# Mutating a helical minibinder against a BolA/IbaG family protein

The target was a bacterial BolA/IbaG family iron-sulfur metabolism protein.

Target sequence: MKLCDQIQKALEAHFKTVLIRDERGDGHFVQVVCVDDIFNGQSLVARSRGINKVVLPWQEKVHAWSVKGFTFDEWERKKDTFEYQQYQHYPKY

Starting binder sequence: SEQEIKRAAIIKELRELLQDRKKDIKKIEKAIKAGDIELARDLIDFYSRDLESNLQDFIELIEKL

The predicted pose of the binder on its target:
């Protein structure tokens, strides 16, 4: 199972929608978005810390991480922007 | 007041956002010390775009005040 597939599976156990961008295509620069209304009332830092707890086992295998949590209302405003159109579910298809 | 509480929370969140960037800087420092210039460049490129993205999210928080 590829690295992003493992990360996807681990995060889906905790968050309703998980999207990942392998920025360089080599699995070493990984960007993660989690969408779940559990983030309501949490600061941006608290959301990131919660996501980082789940992905901690994989952090040594990549050079850099970016993680963000959004509520579904927030995600509706972001999902169609250029920045987030390259995020996808893993595996592809 | 409620507005004062909201402003204080936003300031705290800005400080926490910037504090987390210290970890990113340490990874860049480690790559430079190891002489891995290509990795250092790639980390700088990644973290600079990530910071810009986070600051845009932060602008949205400010606009709700």
């Amino acid at each position: 199972m590829k690295l992003c597939d493992q990360i996807q599976k681990a995060l889906e156990a905790h968050f309703k929608t998980v999207l990942i961008r392998d920025e360089r295509g080599d699995g070493h620069f990984v960007q993660v978005v989690c969408v779940d209304d559990i983030f309501n009332g949490q600061s941006l830092v608290a959301r990131s810390r919660g996501i980082n707890k789940v992905v901690l086992p994989w952090q040594e295998k990549v050079h850099a991480w970016s993680v963000k949590g959004f509520t579904f209302d927030e995600w509706e405003r972001k999902k169609d922007t250029f920045e987030y159109q390259q995020y996808q579910h893993y595996p592809k298809y | 007041s409620e507005q004062e509480i909201k402003r204080a929370a936003i300031i705290k969140e800005l400080r926490e956002l910037l504090q987390d960037r210290k970890k990113d800087i340490k990874k860049i420092e480690k790559a430079i010390k190891a002489g891995d210039i290509e990795l250092a460049r790639d980390l700088i490129d990644f973290y600079s775009r990530d910071l810009e993205s986070n600051l845009q999210d932060f602008i949205e928080l400010i606009e709700k005040l």

All structures and effects on binding were computed with a model rather than measured.

## Helix 1 and the target's S43 to R49 segment

Trial 1 made the mutation E13W, and the design ranked lower than its parent, the starting sequence. E13, on the binder's first helix, had rested against target S43 and L44 and formed a hydrogen bond to the L44 backbone. The target passes from loop into helix here, an arrangement that often leaves backbone NH groups available to a carboxylate. Tryptophan still touched L44 but lost the hydrogen bond, a plausible reason for the drop. A backbone hydrogen bond between binder S53 and target K68 also disappeared.

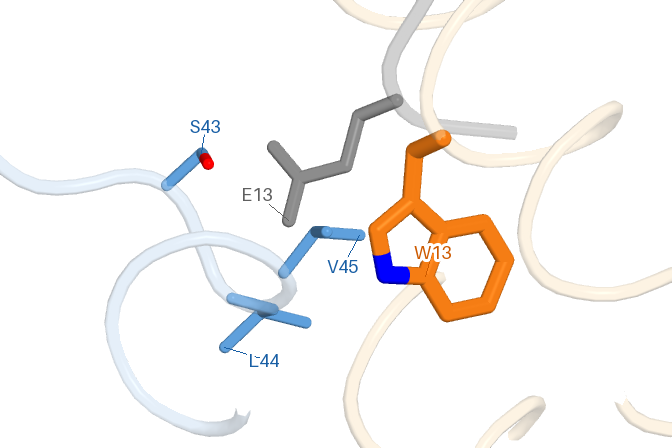
E13W beside target S43, L44 and V45, with the old side chain in gray, the new one in orange and target residues in blue. Dashes in these pictures mark polar contacts in a single prediction; some don't hold up in repeat predictions, and the text doesn't count them.

Trial 2 combined E13R with L39M and was predicted to bind worse. Arginine, like tryptophan, lay against target L44 without bonding to its backbone. On helix 2, M39 preserved the leucine's contact with target H63, although binder L43 lost its own, and the S53 backbone bond was again missing. The two mutations were not separated, but the loss of the acid echoed trial 1.

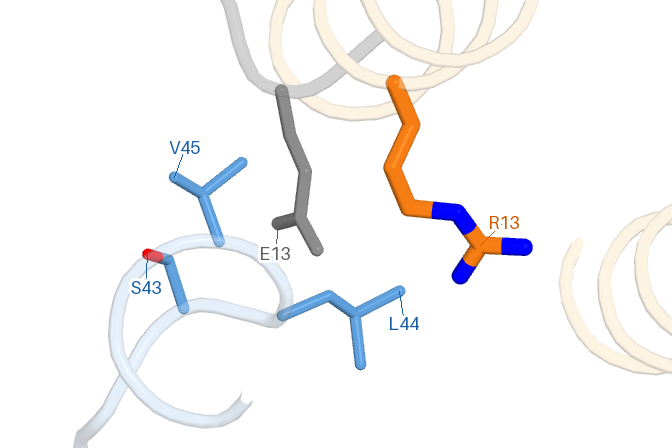
E13R with target S43, L44 and V45.

In trial 3, D20G left the ranking about where it was. Binder D20 had only grazed target V45 and R49, so glycine, which made no stable contact, gave up little. Here and throughout, a mutation that merely matched the parent sequence was not carried forward.

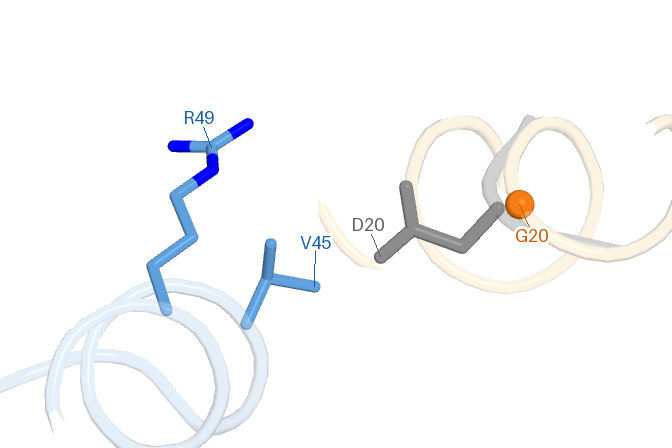
D20G near target V45 and R49.

E13M, in trial 4, ranked lower. Methionine is flexible and close to glutamate in length, yet it found no lasting contact with the target. Binder L43 lost touch with target H63, and the S53 backbone bond broke once more. This suggested that position 13 needed glutamate's chemistry more than its reach.

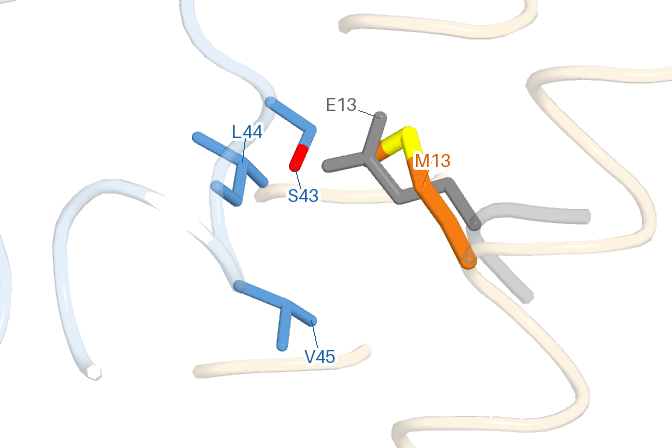
E13M with target S43, L44 and V45.

Trial 5 paired E13F with F46V, and predicted binding was far worse. The binder could not be placed reliably on the target, so there were no new contacts to read. In the parent sequence, F46 on helix 2 lay across target E23, F29, Q31, A64, W65 and S66, mostly strand residues. Valine probably could not cover that surface, but the acid at position 13 was removed too, so the loss could not be assigned to F46V alone.

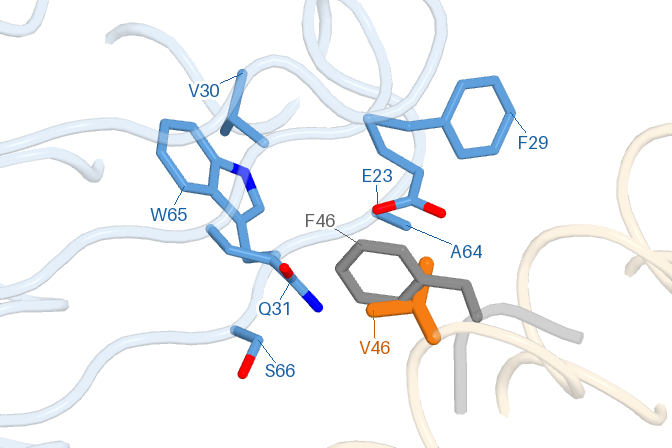
F46V among target E23, F29, V30, Q31, A64, W65 and S66.

With E16K, trial 6 ranked level with the parent sequence. Lysine leaned on target V45 as glutamate had, while binder E13 stopped packing against target L44. Both side chains have a hydrocarbon stem, which may explain why the V45 contact survived a reversal of charge.

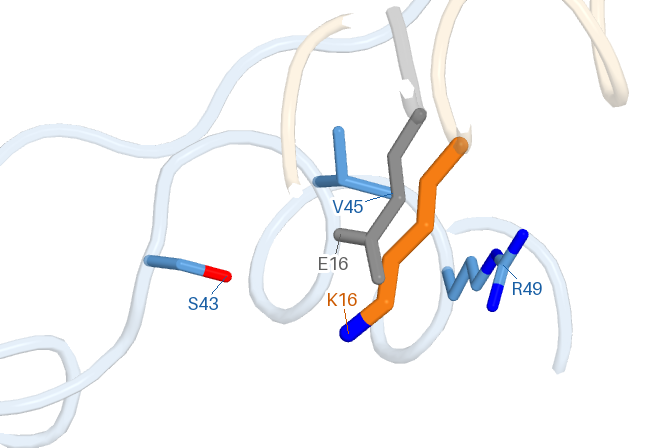
E16K near target S43, V45 and R49.

## Both helices around target L44

Trial 7 introduced F58Y and was predicted to bind better. F58, on helix 2, had made no consistent contact with the target, whereas tyrosine settled against target L44. No hydrogen bond to the target was seen for the added hydroxyl, so the benefit may have come from packing and a small shift in the binder's seating.

Other contacts were consistent with such a shift. Binder E16 exchanged its contact with target V45 for a salt bridge to target R49, and binder L43 reached target F29. Binder E13 stopped packing against target S43 and L44, and now hydrogen-bonded to S43 and the V45 backbone. F58Y became part of the parent sequence.

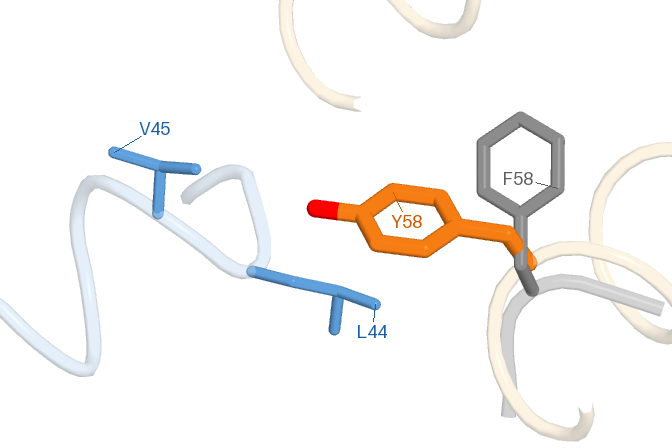
F58Y with target L44 and V45.

Trial 8, carrying E13D and K27R, made no clear difference to the ranking. The shorter aspartate kept the hydrogen bond to target S43 and bonded to the backbones of both L44 and V45. Meanwhile, arginine lost the hydrogen bond that K27, on helix 1, had made to the backbone of target H63. A gain and a loss may have cancelled, or both may have been minor. Neither mutation was kept.

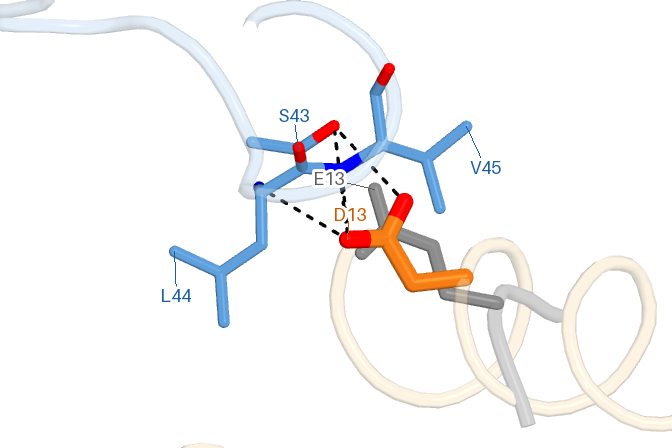
E13D beside target S43, L44 and V45.

K23P and L61Q came together in trial 9, which also ranked about the same. Position 23 had no regular target contact before or after, and proline carried no evident cost despite its tendency to disrupt helices. On helix 2, L61 had packed against target L44, which glutamine only brushed. Binder E13 lost its hydrogen bonds to target S43 and V45, while binder E16 gained packing against target V45 and R49. The contacts did not clearly explain why these losses were tolerated.

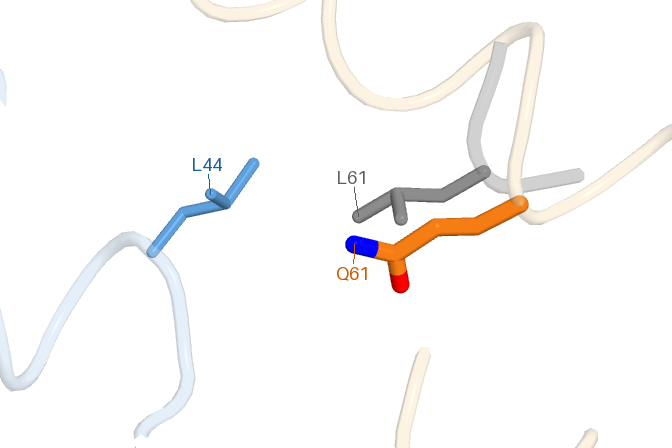
L61Q next to target L44.

## Helix 2 along the target's strands and loops

Trial 10 made L39Q and D57G, and the design ranked far lower. Binder L39 had rested on target H63; glutamine only skimmed H63 and F29, and binder L43 lost H63 as well. Farther along the helix, glycine erased the salt bridges from D57 to target K68 and K78. A new bridge from binder D50 to K68 evidently did not compensate. Lost packing, lost charge pairing and glycine's weak helix propensity could all have contributed.

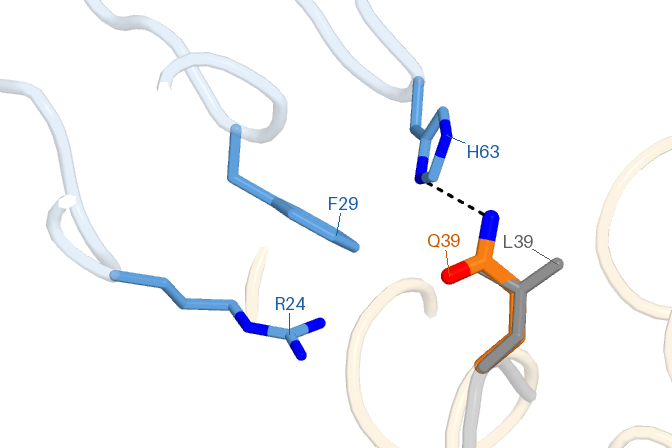
L39Q with target R24, F29 and H63.

Predicted binding was essentially unchanged by K27Q and D42I in trial 11. Glutamine maintained the hydrogen bond from position 27 to the target H63 backbone, which requires a donor but no charge. Isoleucine gave up D42's salt bridge with target R24 while staying in contact with R24 and F29. Binder L39 moved from target H63 to F29, and binder L43 also left H63. This end of the interface seemed able to accept more than one packing arrangement.

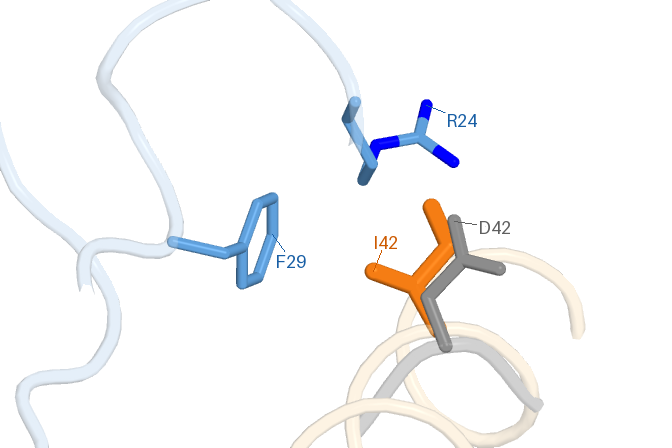
D42I against target R24 and F29.

## Polar and aromatic contacts across the two helices

Trial 12 joined E13D to K26D and ranked higher. Like glutamate, D13 hydrogen-bonded to target S43 and the V45 backbone, but it added a bond to the L44 backbone and packing against S43. Nearby, binder E16 gained packing against target R49, and binder D20 formed a salt bridge with that same arginine. Binder L43 and F46 lost their contacts with target F29 and V30, respectively.

Position 26 made no persistent target contact as either lysine or aspartate, so any effect there was presumably indirect, perhaps through overall charge. The fit of D13 offered a tempting explanation, but E13D had brought no gain alongside K27R in trial 8, and K26D was never tested alone. The improvement therefore belonged to the pair, and both mutations joined F58Y in the parent sequence.

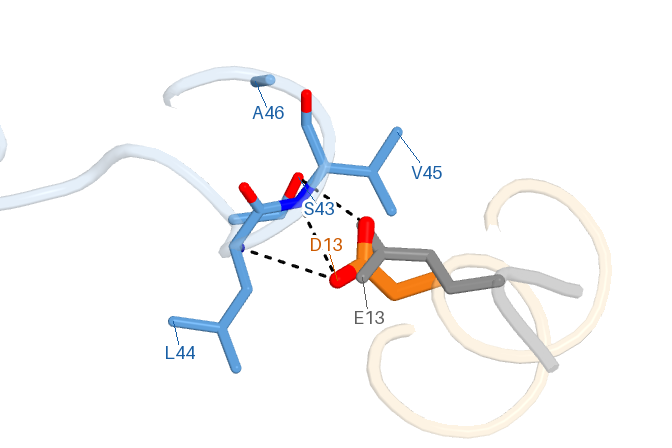
E13D beside target S43, L44, V45 and A46.

In trial 13, the design with K27S and D50Q was predicted to bind worse. Serine, probably too short to span the gap, lost the bond from position 27 to the target H63 backbone. On helix 2, glutamine kept D50's hydrogen bond and packing with target S66 and added both kinds of contact with target Q31. However, binder D13 no longer packed against target S43, nor binder E16 against target R49. Extra contacts at one position did not ensure a better ranking, and either mutation could have been responsible.

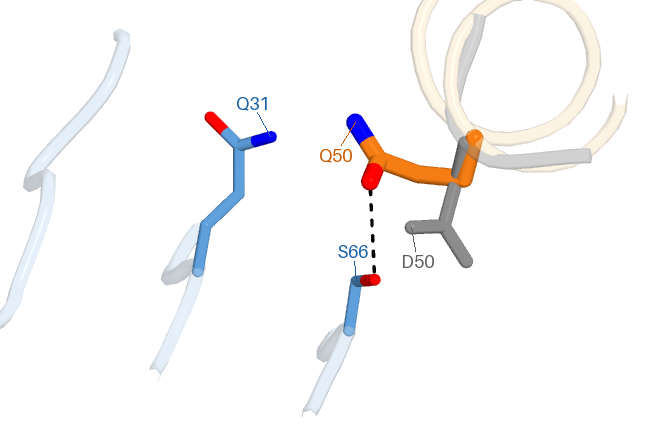
D50Q with target Q31 and S66.

D13H and F46V, in trial 14, ranked far below the parent sequence. As in trial 5, no trustworthy arrangement of the complex emerged. The mutations removed both the carboxylate at target S43 to V45 and the aromatic ring lying over the target's strands. Losing two separate anchors at once was a likely cause, although the share due to F46V remained unknown.

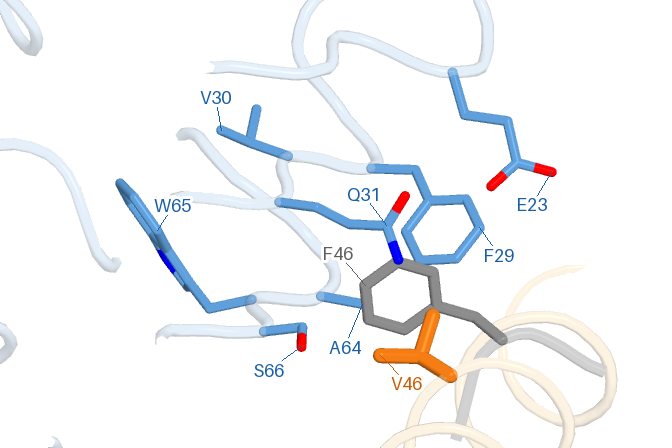
F46V and the surrounding target residues E23, F29, V30, Q31, A64, W65 and S66.

Trial 15 tested D13N alone, and it ranked lower. Asparagine has nearly the shape of aspartate but replaces one oxygen with an NH2 group and carries no charge. It made only glancing contact with target S43 and V45, and the hydrogen bonds to S43 and the L44 and V45 backbones vanished. Binder E16 also lost its packing and salt bridge with target R49. With size almost constant, this was the clearest sign that the start of the target helix favored a negative charge.

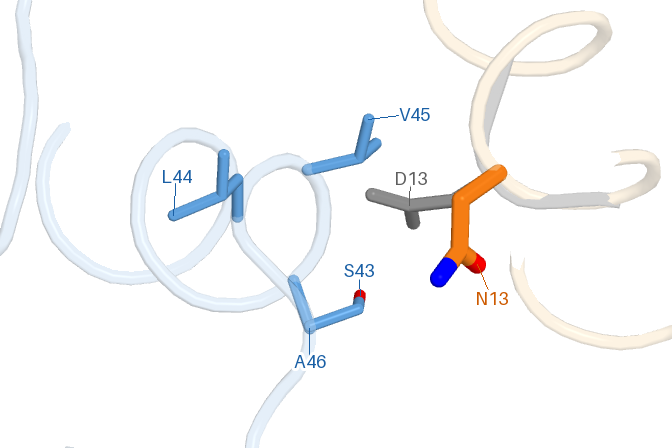
D13N with target S43, L44, V45 and A46.

For D57W, in trial 16, the prediction was much worse binding. Tryptophan found hydrophobic contacts with target L44 and F70 but gave up the salt bridges to target K68 and K78. As in trial 10, binder D50 paired with K68 while the backbone bond between binder S53 and K68 was lost. Binder D13 and E16 lost some packing too. This trial isolated position 57 and suggested that an acid between the two lysines was worth more than added nonpolar surface, though the ring's bulk may also have interfered.

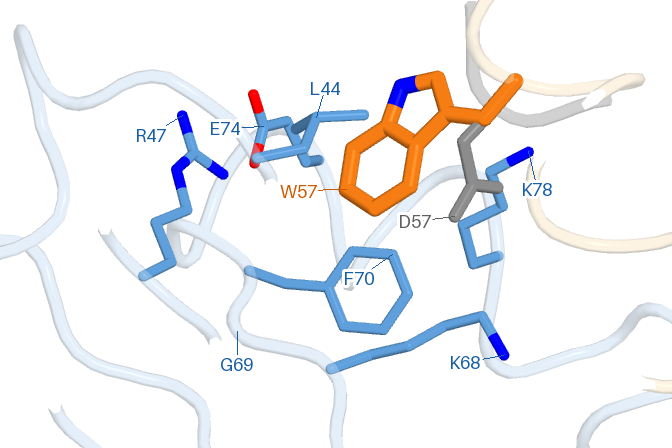
D57W among target residues including L44, K68, F70 and K78.

## The two ends of helix 1

Trial 17 made K27R by itself and ranked on a par with the parent sequence. Arginine retained the hydrogen bond to the target H63 backbone and added one to the backbone of target Q59. Its guanidinium group can donate several hydrogen bonds, but at a protein surface these compete with water, which may be why the addition brought no advantage.

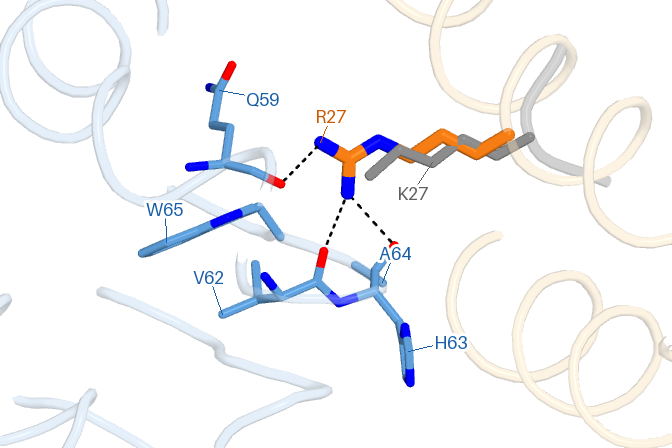
K27R near target Q59, V62, H63, A64 and W65.

Trial 18 coupled R7A with K27R, again with little change in predicted binding. Position 7 stayed clear of steady contact with the target as either residue. R27 now bonded to the backbones of target Q59, V62 and H63. Across trials 8, 17 and 18, this arginine ranged from no stable contact to several hydrogen bonds without the ranking moving, so those bonds appeared to matter little.

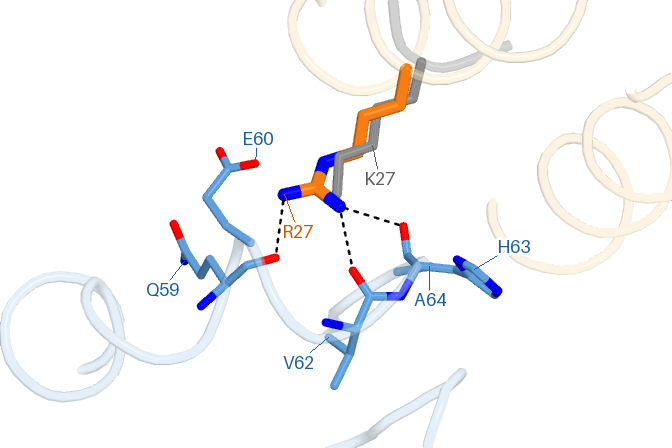
K27R with target Q59, E60, V62, H63 and A64.

Q3R, in trial 19, ranked about the same as the parent sequence. Position 3 lay near the binder's N terminus, away from the target, and neither side chain made a lasting contact. The added positive charge apparently had no nearby target residue to act on.

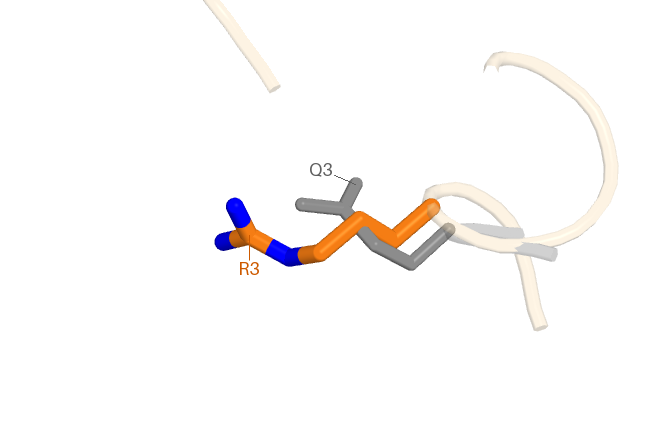
Q3R, with no target residue close enough to be drawn.

## The interface as a whole

The best design was the one from trial 12, carrying E13D, K26D and F58Y. It ranked far higher than the starting design, and its interface was predicted with confidence.

Final binder sequence: SEQEIKRAAIIKDLRELLQDRKKDIDKIEKAIKAGDIELARDLIDFYSRDLESNLQDYIELIEKL

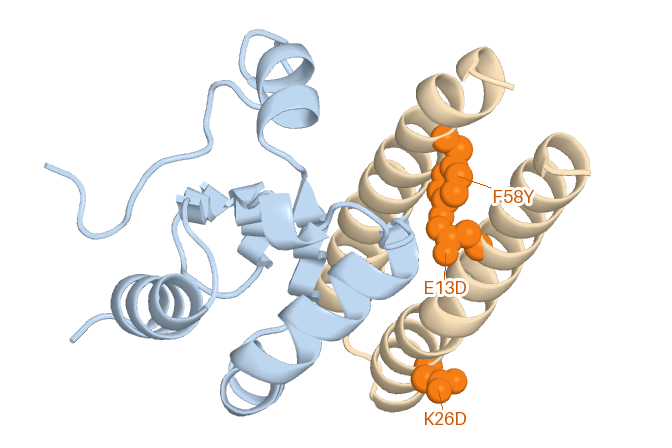
The whole final complex, with the target in pale blue, the binder in pale orange and the side chains that differ from the start as orange spheres.

The predictions favored a binder with two well-placed acids. One, at position 13, met target S43 and the backbone of L44 and V45; the best design used aspartate, and every design without an acid there ranked lower. The other, D57, paired with target K68 and K78. Between them, binder F46 spread an aromatic ring over the target's strands and appeared worth preserving, although it was only ever changed together with position 13. Tyrosine was preferred to phenylalanine at position 58, against target L44.

Around these positions, the modelled interface placed binder L39 and L43 on target H63, binder E16 and D20 beside target R49, and binder D50 and S53 in hydrogen bonds with target S66 and K68, respectively. Positions 16, 20, 27, 42 and 61 each tolerated at least one substitution in the parent sequence of the time, as did positions 3, 7 and 23 outside the interface. The predictions argued against a neutral or positive residue at position 13, against trading the charge at 57 for hydrophobic bulk, and, less directly, against shrinking F46. They also gave no reason to pursue extra contacts for their own sake, since the chemistry of a contact seemed to matter more than its mere presence.